The starting design is a 77-residue helical minibinder that sits against a vertebrate acylphosphatase, mainly through its first and third helices. All structures and binding effects described here are predicted by computation, not measured in a laboratory.

Target sequence: FVKTPPWRDAFCMETNDSKNRFTMSTARLHSVDYEIFGDVQGVFFRKYTEEQGRKLGVVGWVKNTPKGTVVGQVQGSPEKVAIMKNWLRNVGSPMSQIDEARFSNEKEVPSLEFTNF

Starting binder sequence: PLNLSAKTLDYILSEISISVKNMARRGKVDFLKENADSIMRVHYFIVKEYLIASGDKKEALEQLQDMIDFFKEVEAQ

Here is the predicted structure of the unmutated complex.
């Protein structure tokens, strides 16, 4: 069964007209893995990623790797995941310099695997 | 105490991190080894100021661990 956060997506409430009072379906959830290359360690990238994820209402995790990159997963509605991917690729923390963002294992998932970011 | 905002201290810590990584990329490993204690002491002082200004113990500890890990890699070279 699905945890509460996914169905509270605004898209689930699109059926607000009076003709469609019954629940049509659960919101679709996306999951994507990421690896971010550049000057991305020691520049608060993890802190800003967690903050951005909470702001958008996506869940996941973020870690530094021994080779100097930042990796993790993002899960949420397709629209919110797309916004988060754009942020990870084009924005990052204020002092970061992002050379490349790689996204992989992008797929639908039946439920969120994390409770927060 | 420096009386700097958490955001300003964020920037200062980021500049220190960028600088030591640039030195390593330019092959300044001997300089980094020779000055590791001094660099880490300055970094540690600024991390403490960041903790005072932000209250963010988790991020302060991650900053300390990142710099420790960096110099462990430098010492292994």
């Amino acid at each position: 069964f699905v945890k509460t956060p996914p169905w509270r997506d605004a898209f689930c409430m699109e059926t607000n007209d009076s003709k469609n009072r019954f629940t049509m379906s659960t919101a679709r959830l996306h999951s994507v893995d990421y690896e971010i290359f550049g000057d991305v360690q020691g520049v608060f990238f993890r802190k800003y990623t967690e903050e951005q994820g909470r702001k958008l209402g996506v869940v996941g995790w973020v870690k530094n790797t021994p080779k100097g990159t930042v990796v993790g997963q993002v899960q949420g509605s397709p629209e919110k995941v797309a916004i988060m991917k754009n942020w990870l690729r084009n924005v990052g923390s204020p002092m970061s310099q992002i050379d490349e963002a790689r996204f992989s294992n992008e797929k639908e998932v039946p439920s969120l695997e994390f409770t927060n970011f | 105490p420096l009386n700097l905002s958490a955001k300003t201290l964020d920037y200062i810590l980021s500049e220190i991190s960028i600088s030591v990584k640039n030195m390593a990329r330019r092959g300044k490993v001997d300089f980094l080894k020779e000055n590791a204690d001094s660099i880490m002491r300055v970094h540690y002082f600024i991390v403490k100021e960041y903790l005072i200004a932000s209250g963010d113990k988790k991020e302060a500890l991650e900053q300390l661990q990142d710099m420790i890990d960096f110099f462990k890699e430098v010492e292994a070279q």

Helix 1 lies along the target loop containing G42, V43 and F44, and also touches the target's P94 and M95. Side chains from all three binder helices gather around the F44 ring. Helix 3 faces a charged target helix bearing R46, K47 and E50. Each trial mutates the reference, meaning the best design so far, which at first is the starting design.

## Trial 1: K58H

K58H replaces a helix 3 lysine that forms a salt bridge with the target's E50. With K58H in place, predicted binding falls sharply. The variant has no reliable pose, so its contacts are unknown. Histidine is shorter and mostly neutral, and probably cannot maintain the charge pair.

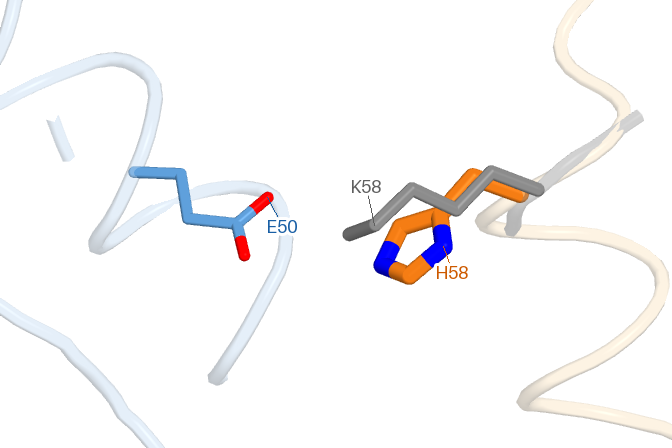
K58H laid onto the reference pose near E50, with the old side chain gray, the new one orange and target residues blue. In every panel, a dashed line is a polar contact in that particular model; some don't hold up in repeat predictions, and the text doesn't count them.

## Trial 2: S17L

The binder's S17, changed here to leucine, rests on the target's G42 and hydrogen bonds to its backbone. This helix 1 mutation is predicted to weaken binding greatly. No dependable placement emerges. Leucine lacks the hydroxyl and is probably too bulky for so close an approach.

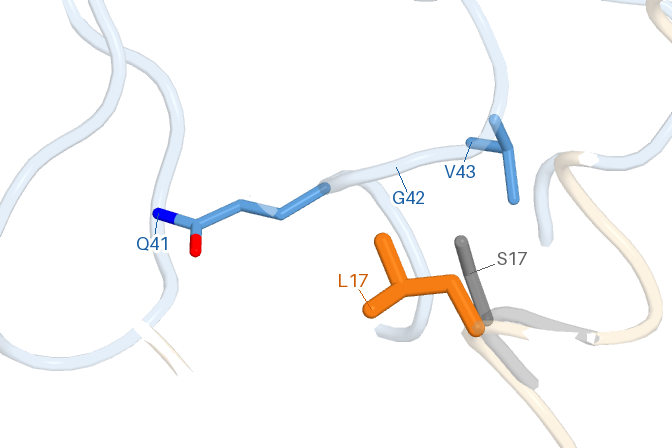
S17L laid onto the reference pose beside target Q41, G42 and V43.

## Trial 3: S14F/I18L

S14F/I18L alters two helix 1 residues that touch the target's V43, with S14 also meeting M95. Judged against the reference, the variant's modelled hold is far looser. Its position is uncertain. Crowding by phenylalanine is plausible, but the two effects cannot be separated.

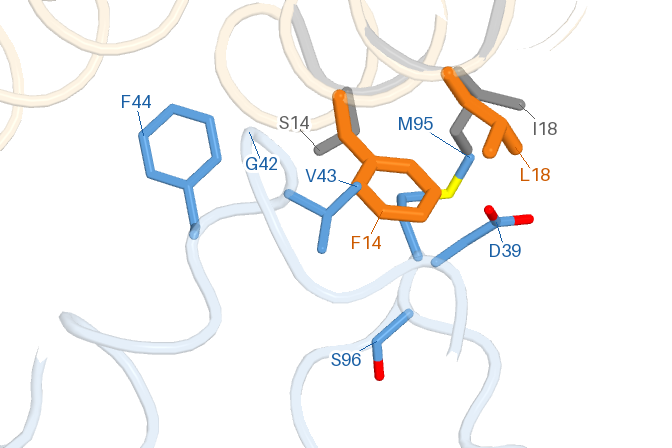
S14F/I18L laid onto the reference pose near target D39, V43, F44 and M95.

## Trial 4: R25H

R25H replaces the helix 1 arginine that pairs with the target's D39. With histidine in place, predicted binding falls. The new contacts cannot be assigned reliably, but histidine probably lacks the reach and charge for this salt bridge.

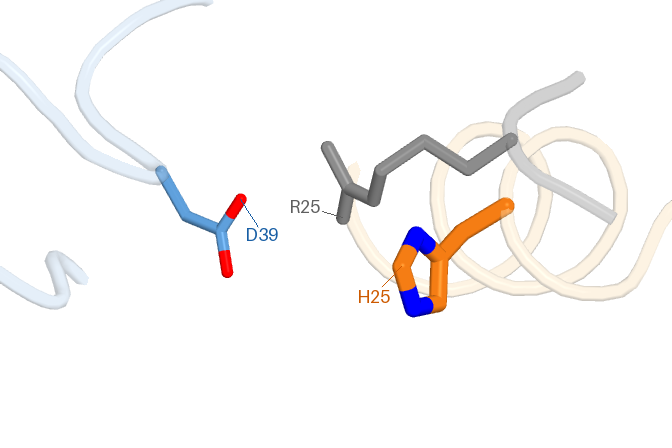
R25H beside target D39.

## Trial 5: E59Q/E62R

In helix 3, E59 lies against the target's F44 and K47, while E62 forms a salt bridge with its R46. The double mutation E59Q/E62R is predicted to weaken binding severely. No clear binding arrangement results. Arginine may repel R46, although removing the charge at binder position 59 could also contribute.

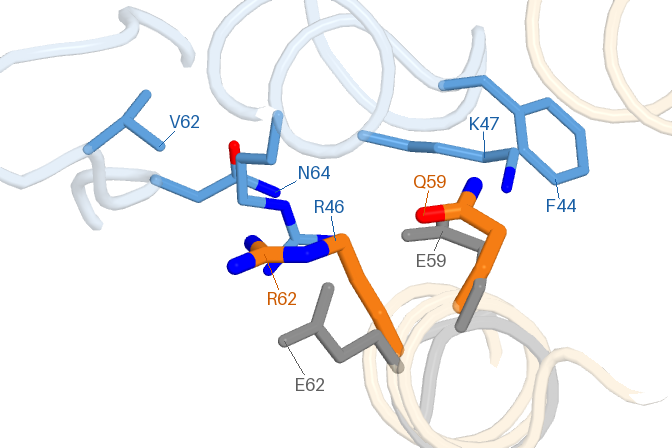
E59Q/E62R laid onto the reference pose near target F44, R46 and K47.

## Trial 6: Y50A

Y50A removes the helix 2 ring that leans on the target's F44. Compared with the reference, the variant's computed hold is much looser. It cannot be placed with confidence, but alanine presumably leaves a gap beside F44. The starting design remains the reference.

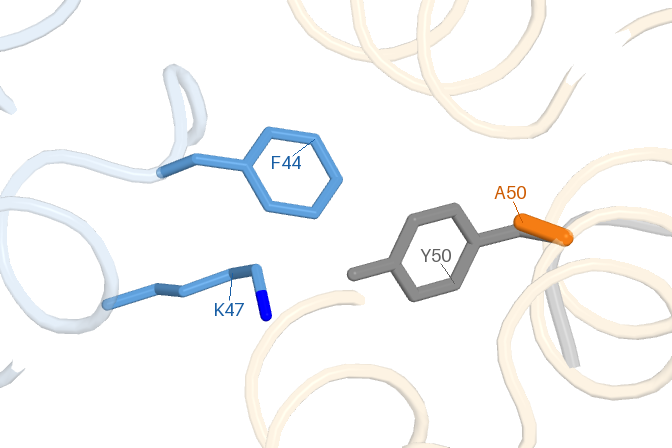
Y50A laid onto the reference pose near target F44 and K47.

## Trial 7: D10E

D10E lengthens a helix 1 side chain that touches the target's F44 and hydrogen bonds to Y48. With D10E in place, predicted binding rises sharply.

E10 keeps those contacts, packs against Y48 and forms a salt bridge with the target's K47. That lysine gains a hydrogen bond with binder Y50 and loses its pairing with binder D56, while binder Y11 leaves target P94. The extra methylene probably lets the same negative charge reach K47. This variant becomes the reference.

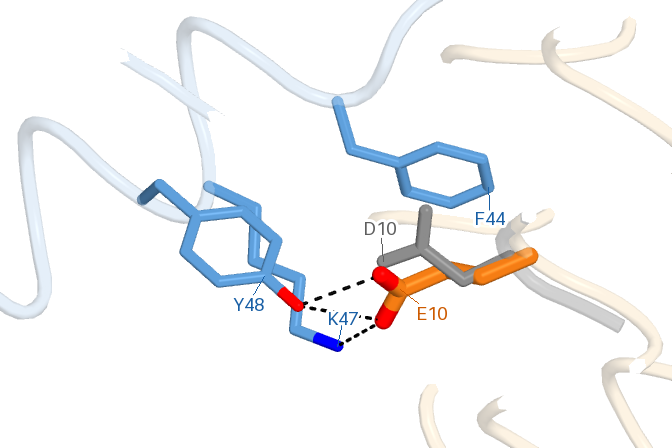
D10E beside target F44, K47 and Y48.

## Trial 8: N22R/E59H

N22R/E59H changes a helix 1 asparagine with no lasting target contact and the helix 3 glutamate lying against the target's F44 and K47. Together, these mutations are predicted to strengthen binding.

H59 retains the packing and hydrogen bonds to target E50, while R22 finds no steady partner. Binder K21 now touches target Q41, and binder E62 sits near the like charge of E50. Replacing an acid near E50 with a hydrogen-bonding partner may help, but neither mutation is tested alone. Both are carried forward.

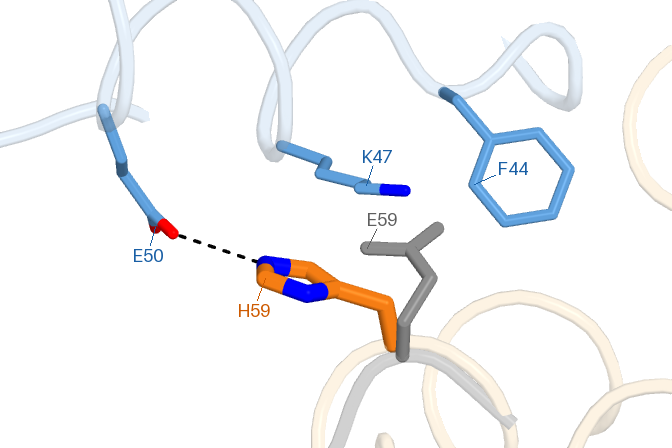
E59H beside target F44, K47 and E50.

## Trial 9: E10Y

E10Y puts a ring in place of the glutamate that engages the target's F44, K47 and Y48. Judged against the reference, the variant's predicted hold is looser.

Y10 touches F44, Y48, P94 and M95 and hydrogen bonds to the M95 backbone, while binder R22 bonds to target Q97. However, K47 loses its links to binder positions 10 and 50 and returns to D56. A well-placed charge seems to be worth more here than broader packing.

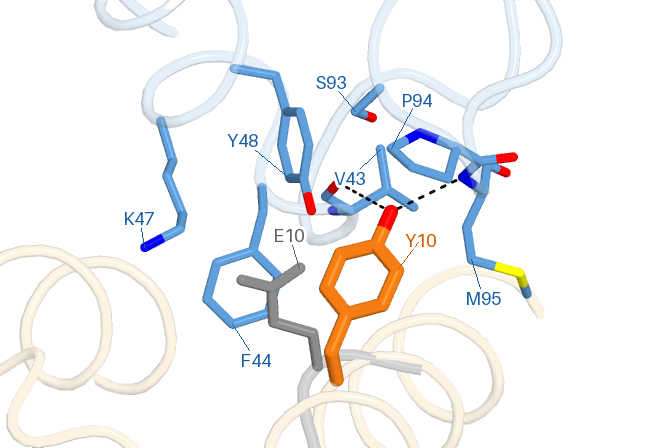
E10Y among target F44, K47, Y48, P94 and M95.

## Trial 10: R25N/H59Y

The binder's R25 pairs with target D39, and its H59 contacts target F44, K47 and E50. With R25N/H59Y in place, computed binding falls. Y59 preserves the histidine's contacts, but N25 has no stable partner and binder K21 leaves target Q41. The lost salt bridge is a plausible cause, in line with R25H, though tyrosine may share responsibility.

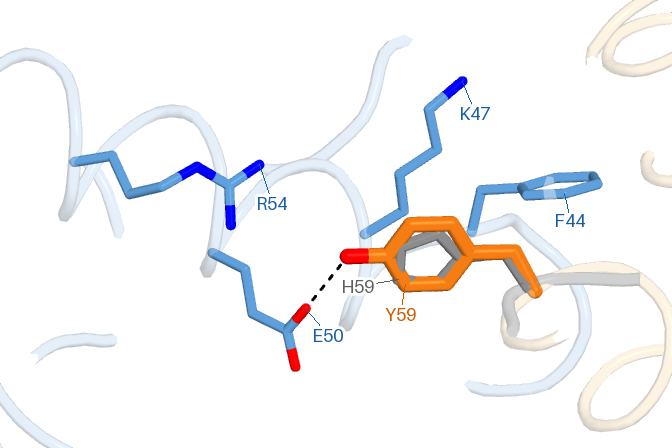
H59Y beside target F44, K47, E50 and R54.

## Trial 11: Y50G

Y50G removes the side chain that now both touches target F44 and hydrogen bonds to K47. This helix 2 mutation is expected to weaken binding. G50 makes no lasting contact, binder H59 loses F44, and K47 pairs with binder D56. Tyrosine probably supports the surrounding packing, and glycine may also destabilize the helix.

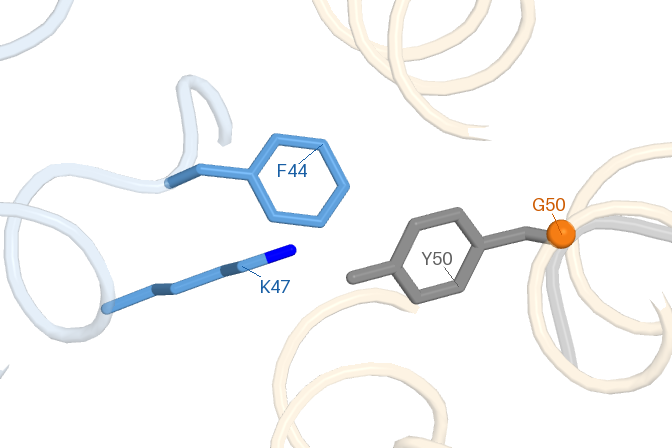
Y50G beside target F44 and K47.

## Trial 12: Y50D

Y50D substitutes an acid for the same tyrosine, which contacts target F44 and K47. Relative to the reference, the modelled hold is looser. D50 only grazes F44, binder H59 again loses that ring, and K47 pairs with binder D56. As with alanine and glycine, the missing aromatic bulk is the likely problem.

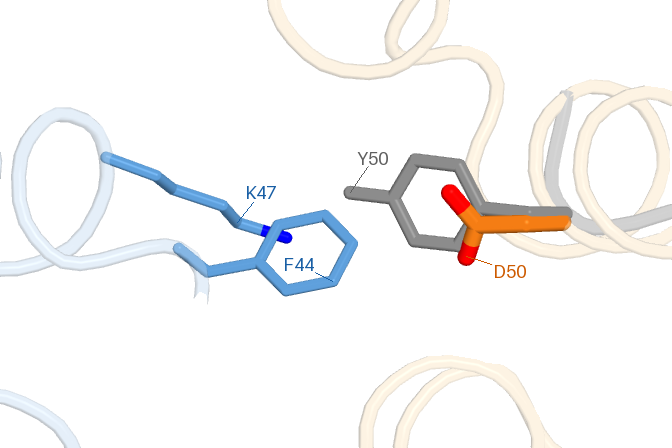
Y50D beside target F44 and K47.

## Trial 13: S14W

S14W enlarges the small helix 1 residue nestled against target V43 and M95. With tryptophan in place, predicted binding falls steeply.

W14 keeps both contacts and hydrogen bonds to the M95 backbone. Binder E15 loses M95, binder I18 reaches target D39, and binder K21 trades packing against target Q41 for a bond to its backbone. These contacts do not explain so large a drop, though the result with S14F/I18L also fits limited room at position 14.

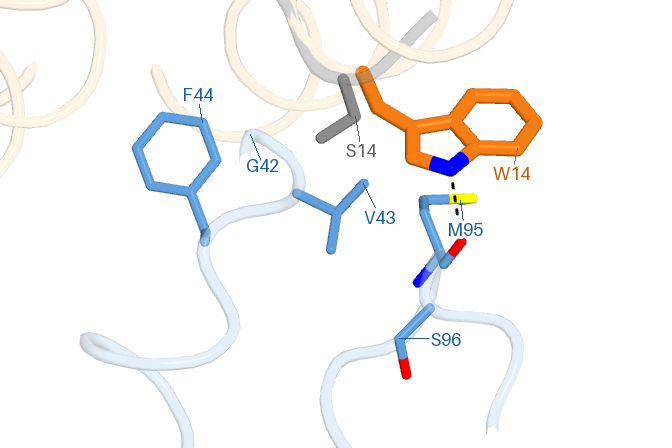
S14W among target G42, V43, F44, M95 and S96.

## Trial 14: L13V

L13V shortens a leucine that rests against target F44. This helix 1 mutation is predicted to leave binding about as it is. V13 still reaches F44, although binder Q63 loses a hydrogen bond to the target's G42 backbone. Either hydrophobic side chain apparently serves, and the reference keeps leucine.

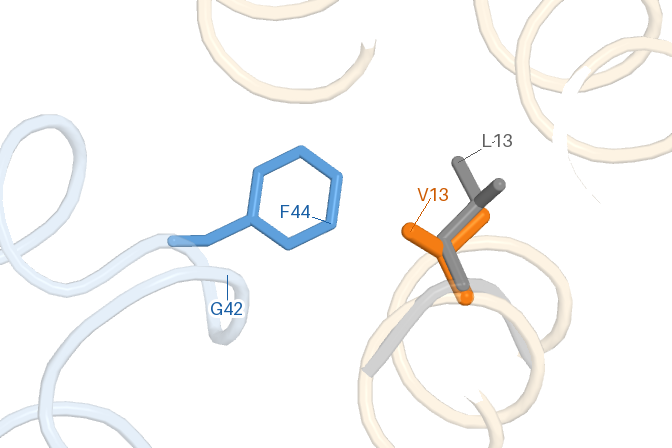
L13V beside target G42 and F44.

## Trial 15: D66Q

D66Q neutralizes a helix 3 aspartate that pairs with target R46 and hydrogen bonds to N64 and the G42 backbone. Judged against the reference, the variant's predicted hold is far looser. No trustworthy pose is available. Glutamine can form hydrogen bonds, but its extra length and lack of charge probably suit this site poorly.

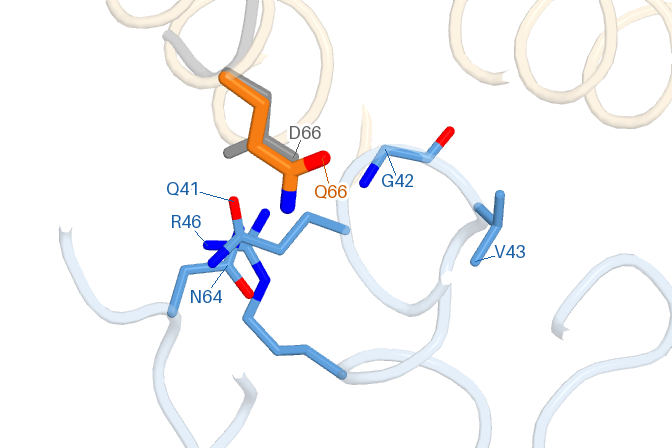
D66Q laid onto the reference pose near target G42, R46 and N64.

## Trial 16: E62P

E62P replaces the helix 3 glutamate that pairs with target R46 while lying near E50. With proline in place, modelled binding drops sharply. The binder shifts, and P62 scarcely reaches R46. Losing the salt bridge and distorting the helix probably outweigh any relief of repulsion from E50.

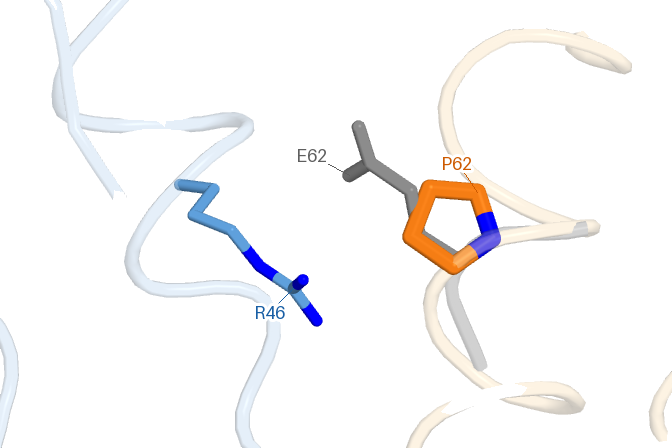
E62P near target R46, with the old binder laid onto the new pose.

## Trial 17: D66L

D66L puts a hydrophobic side chain where aspartate engages target G42, R46 and N64. This helix 3 mutation is predicted to weaken binding greatly. The variant's placement is unresolved. Leucine's side chain can make none of the polar bonds, which, together with D66Q, suggests a need for the carboxylate.

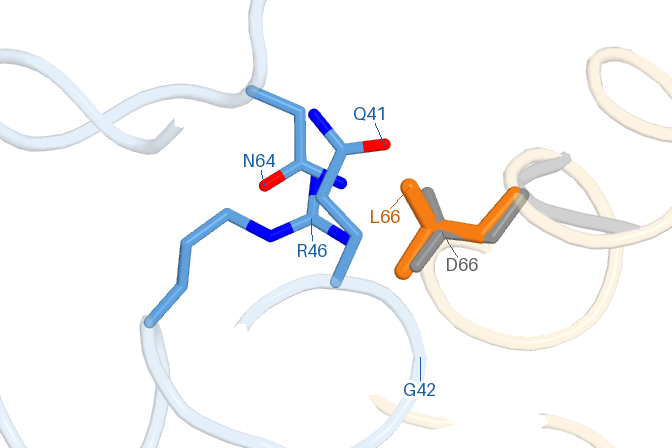
D66L laid onto the reference pose near target G42, R46 and N64.

## Trial 18: K21R

K21R exchanges the helix 1 lysine touching target Q41 for another positive residue. Compared with the reference, the variant's computed hold is firmer.

R21 keeps the packing and adds a hydrogen bond to Q41. Binder I18 also gains contact with target D39, and binder R22 bonds to target Q97. Arginine's broad guanidinium group probably offers Q41 better bonding geometry. The mutation is kept.

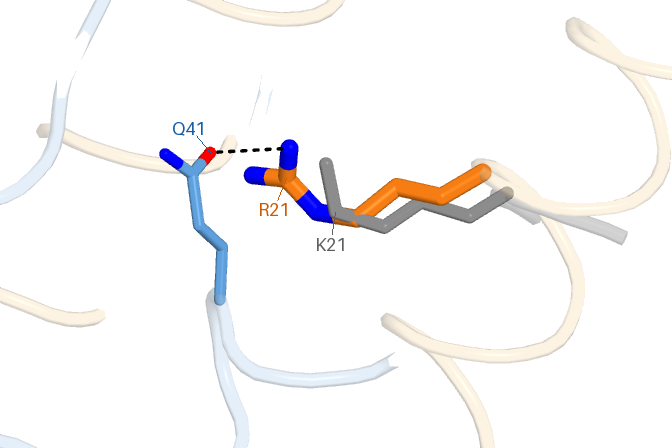
K21R beside target Q41.

## The resulting design

The best design is D10E/K21R/N22R/E59H. It is predicted to bind far better than the starting design, and its interface is modelled with confidence.

Final binder sequence: PLNLSAKTLEYILSEISISVRRMARRGKVDFLKENADSIMRVHYFIVKEYLIASGDKKHALEQLQDMIDFFKEVEAQ

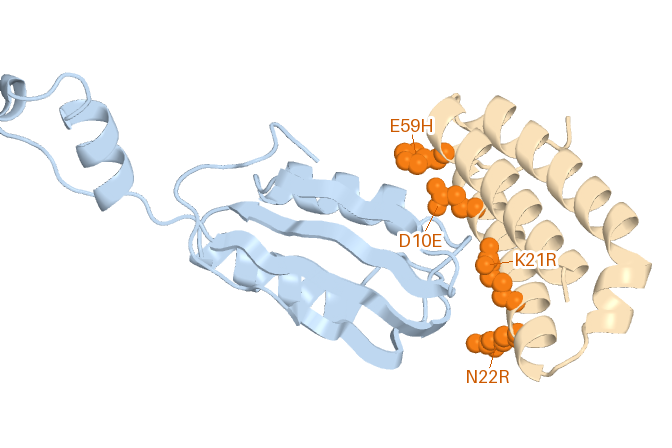
The final complex, with the target pale blue, the binder pale orange and side chains that differ from the start as orange spheres.

The predictions favor a binder that surrounds the target's F44 with close packing. The aromatic ring of binder Y50 appears central, while position 13 accepts leucine or valine. Where helix 1 runs close to the target's G42 and V43, they favor small residues, here serines at binder positions 14 and 17.

Around this core, they favor polar side chains of suitable charge and length. On helix 1, these are glutamate at 10 for target K47 and Y48, arginine at 21 for Q41, and arginine at 25 for D39. On helix 3, they are lysine at 58 for target E50, glutamate at 62 for R46, and aspartate at 66, whose steady partner in the final model is N64. Binder H59 bonds to target E50, and binder R22 ultimately reaches target D39 and Q97, but their predicted benefit is established only as a pair.

The predictions argue against bulk at binder positions 14 and 17, removing the ring at 50, proline at 62, and neutralizing the charges at 10, 25, 58 or 66, even when a replacement touches more of the target.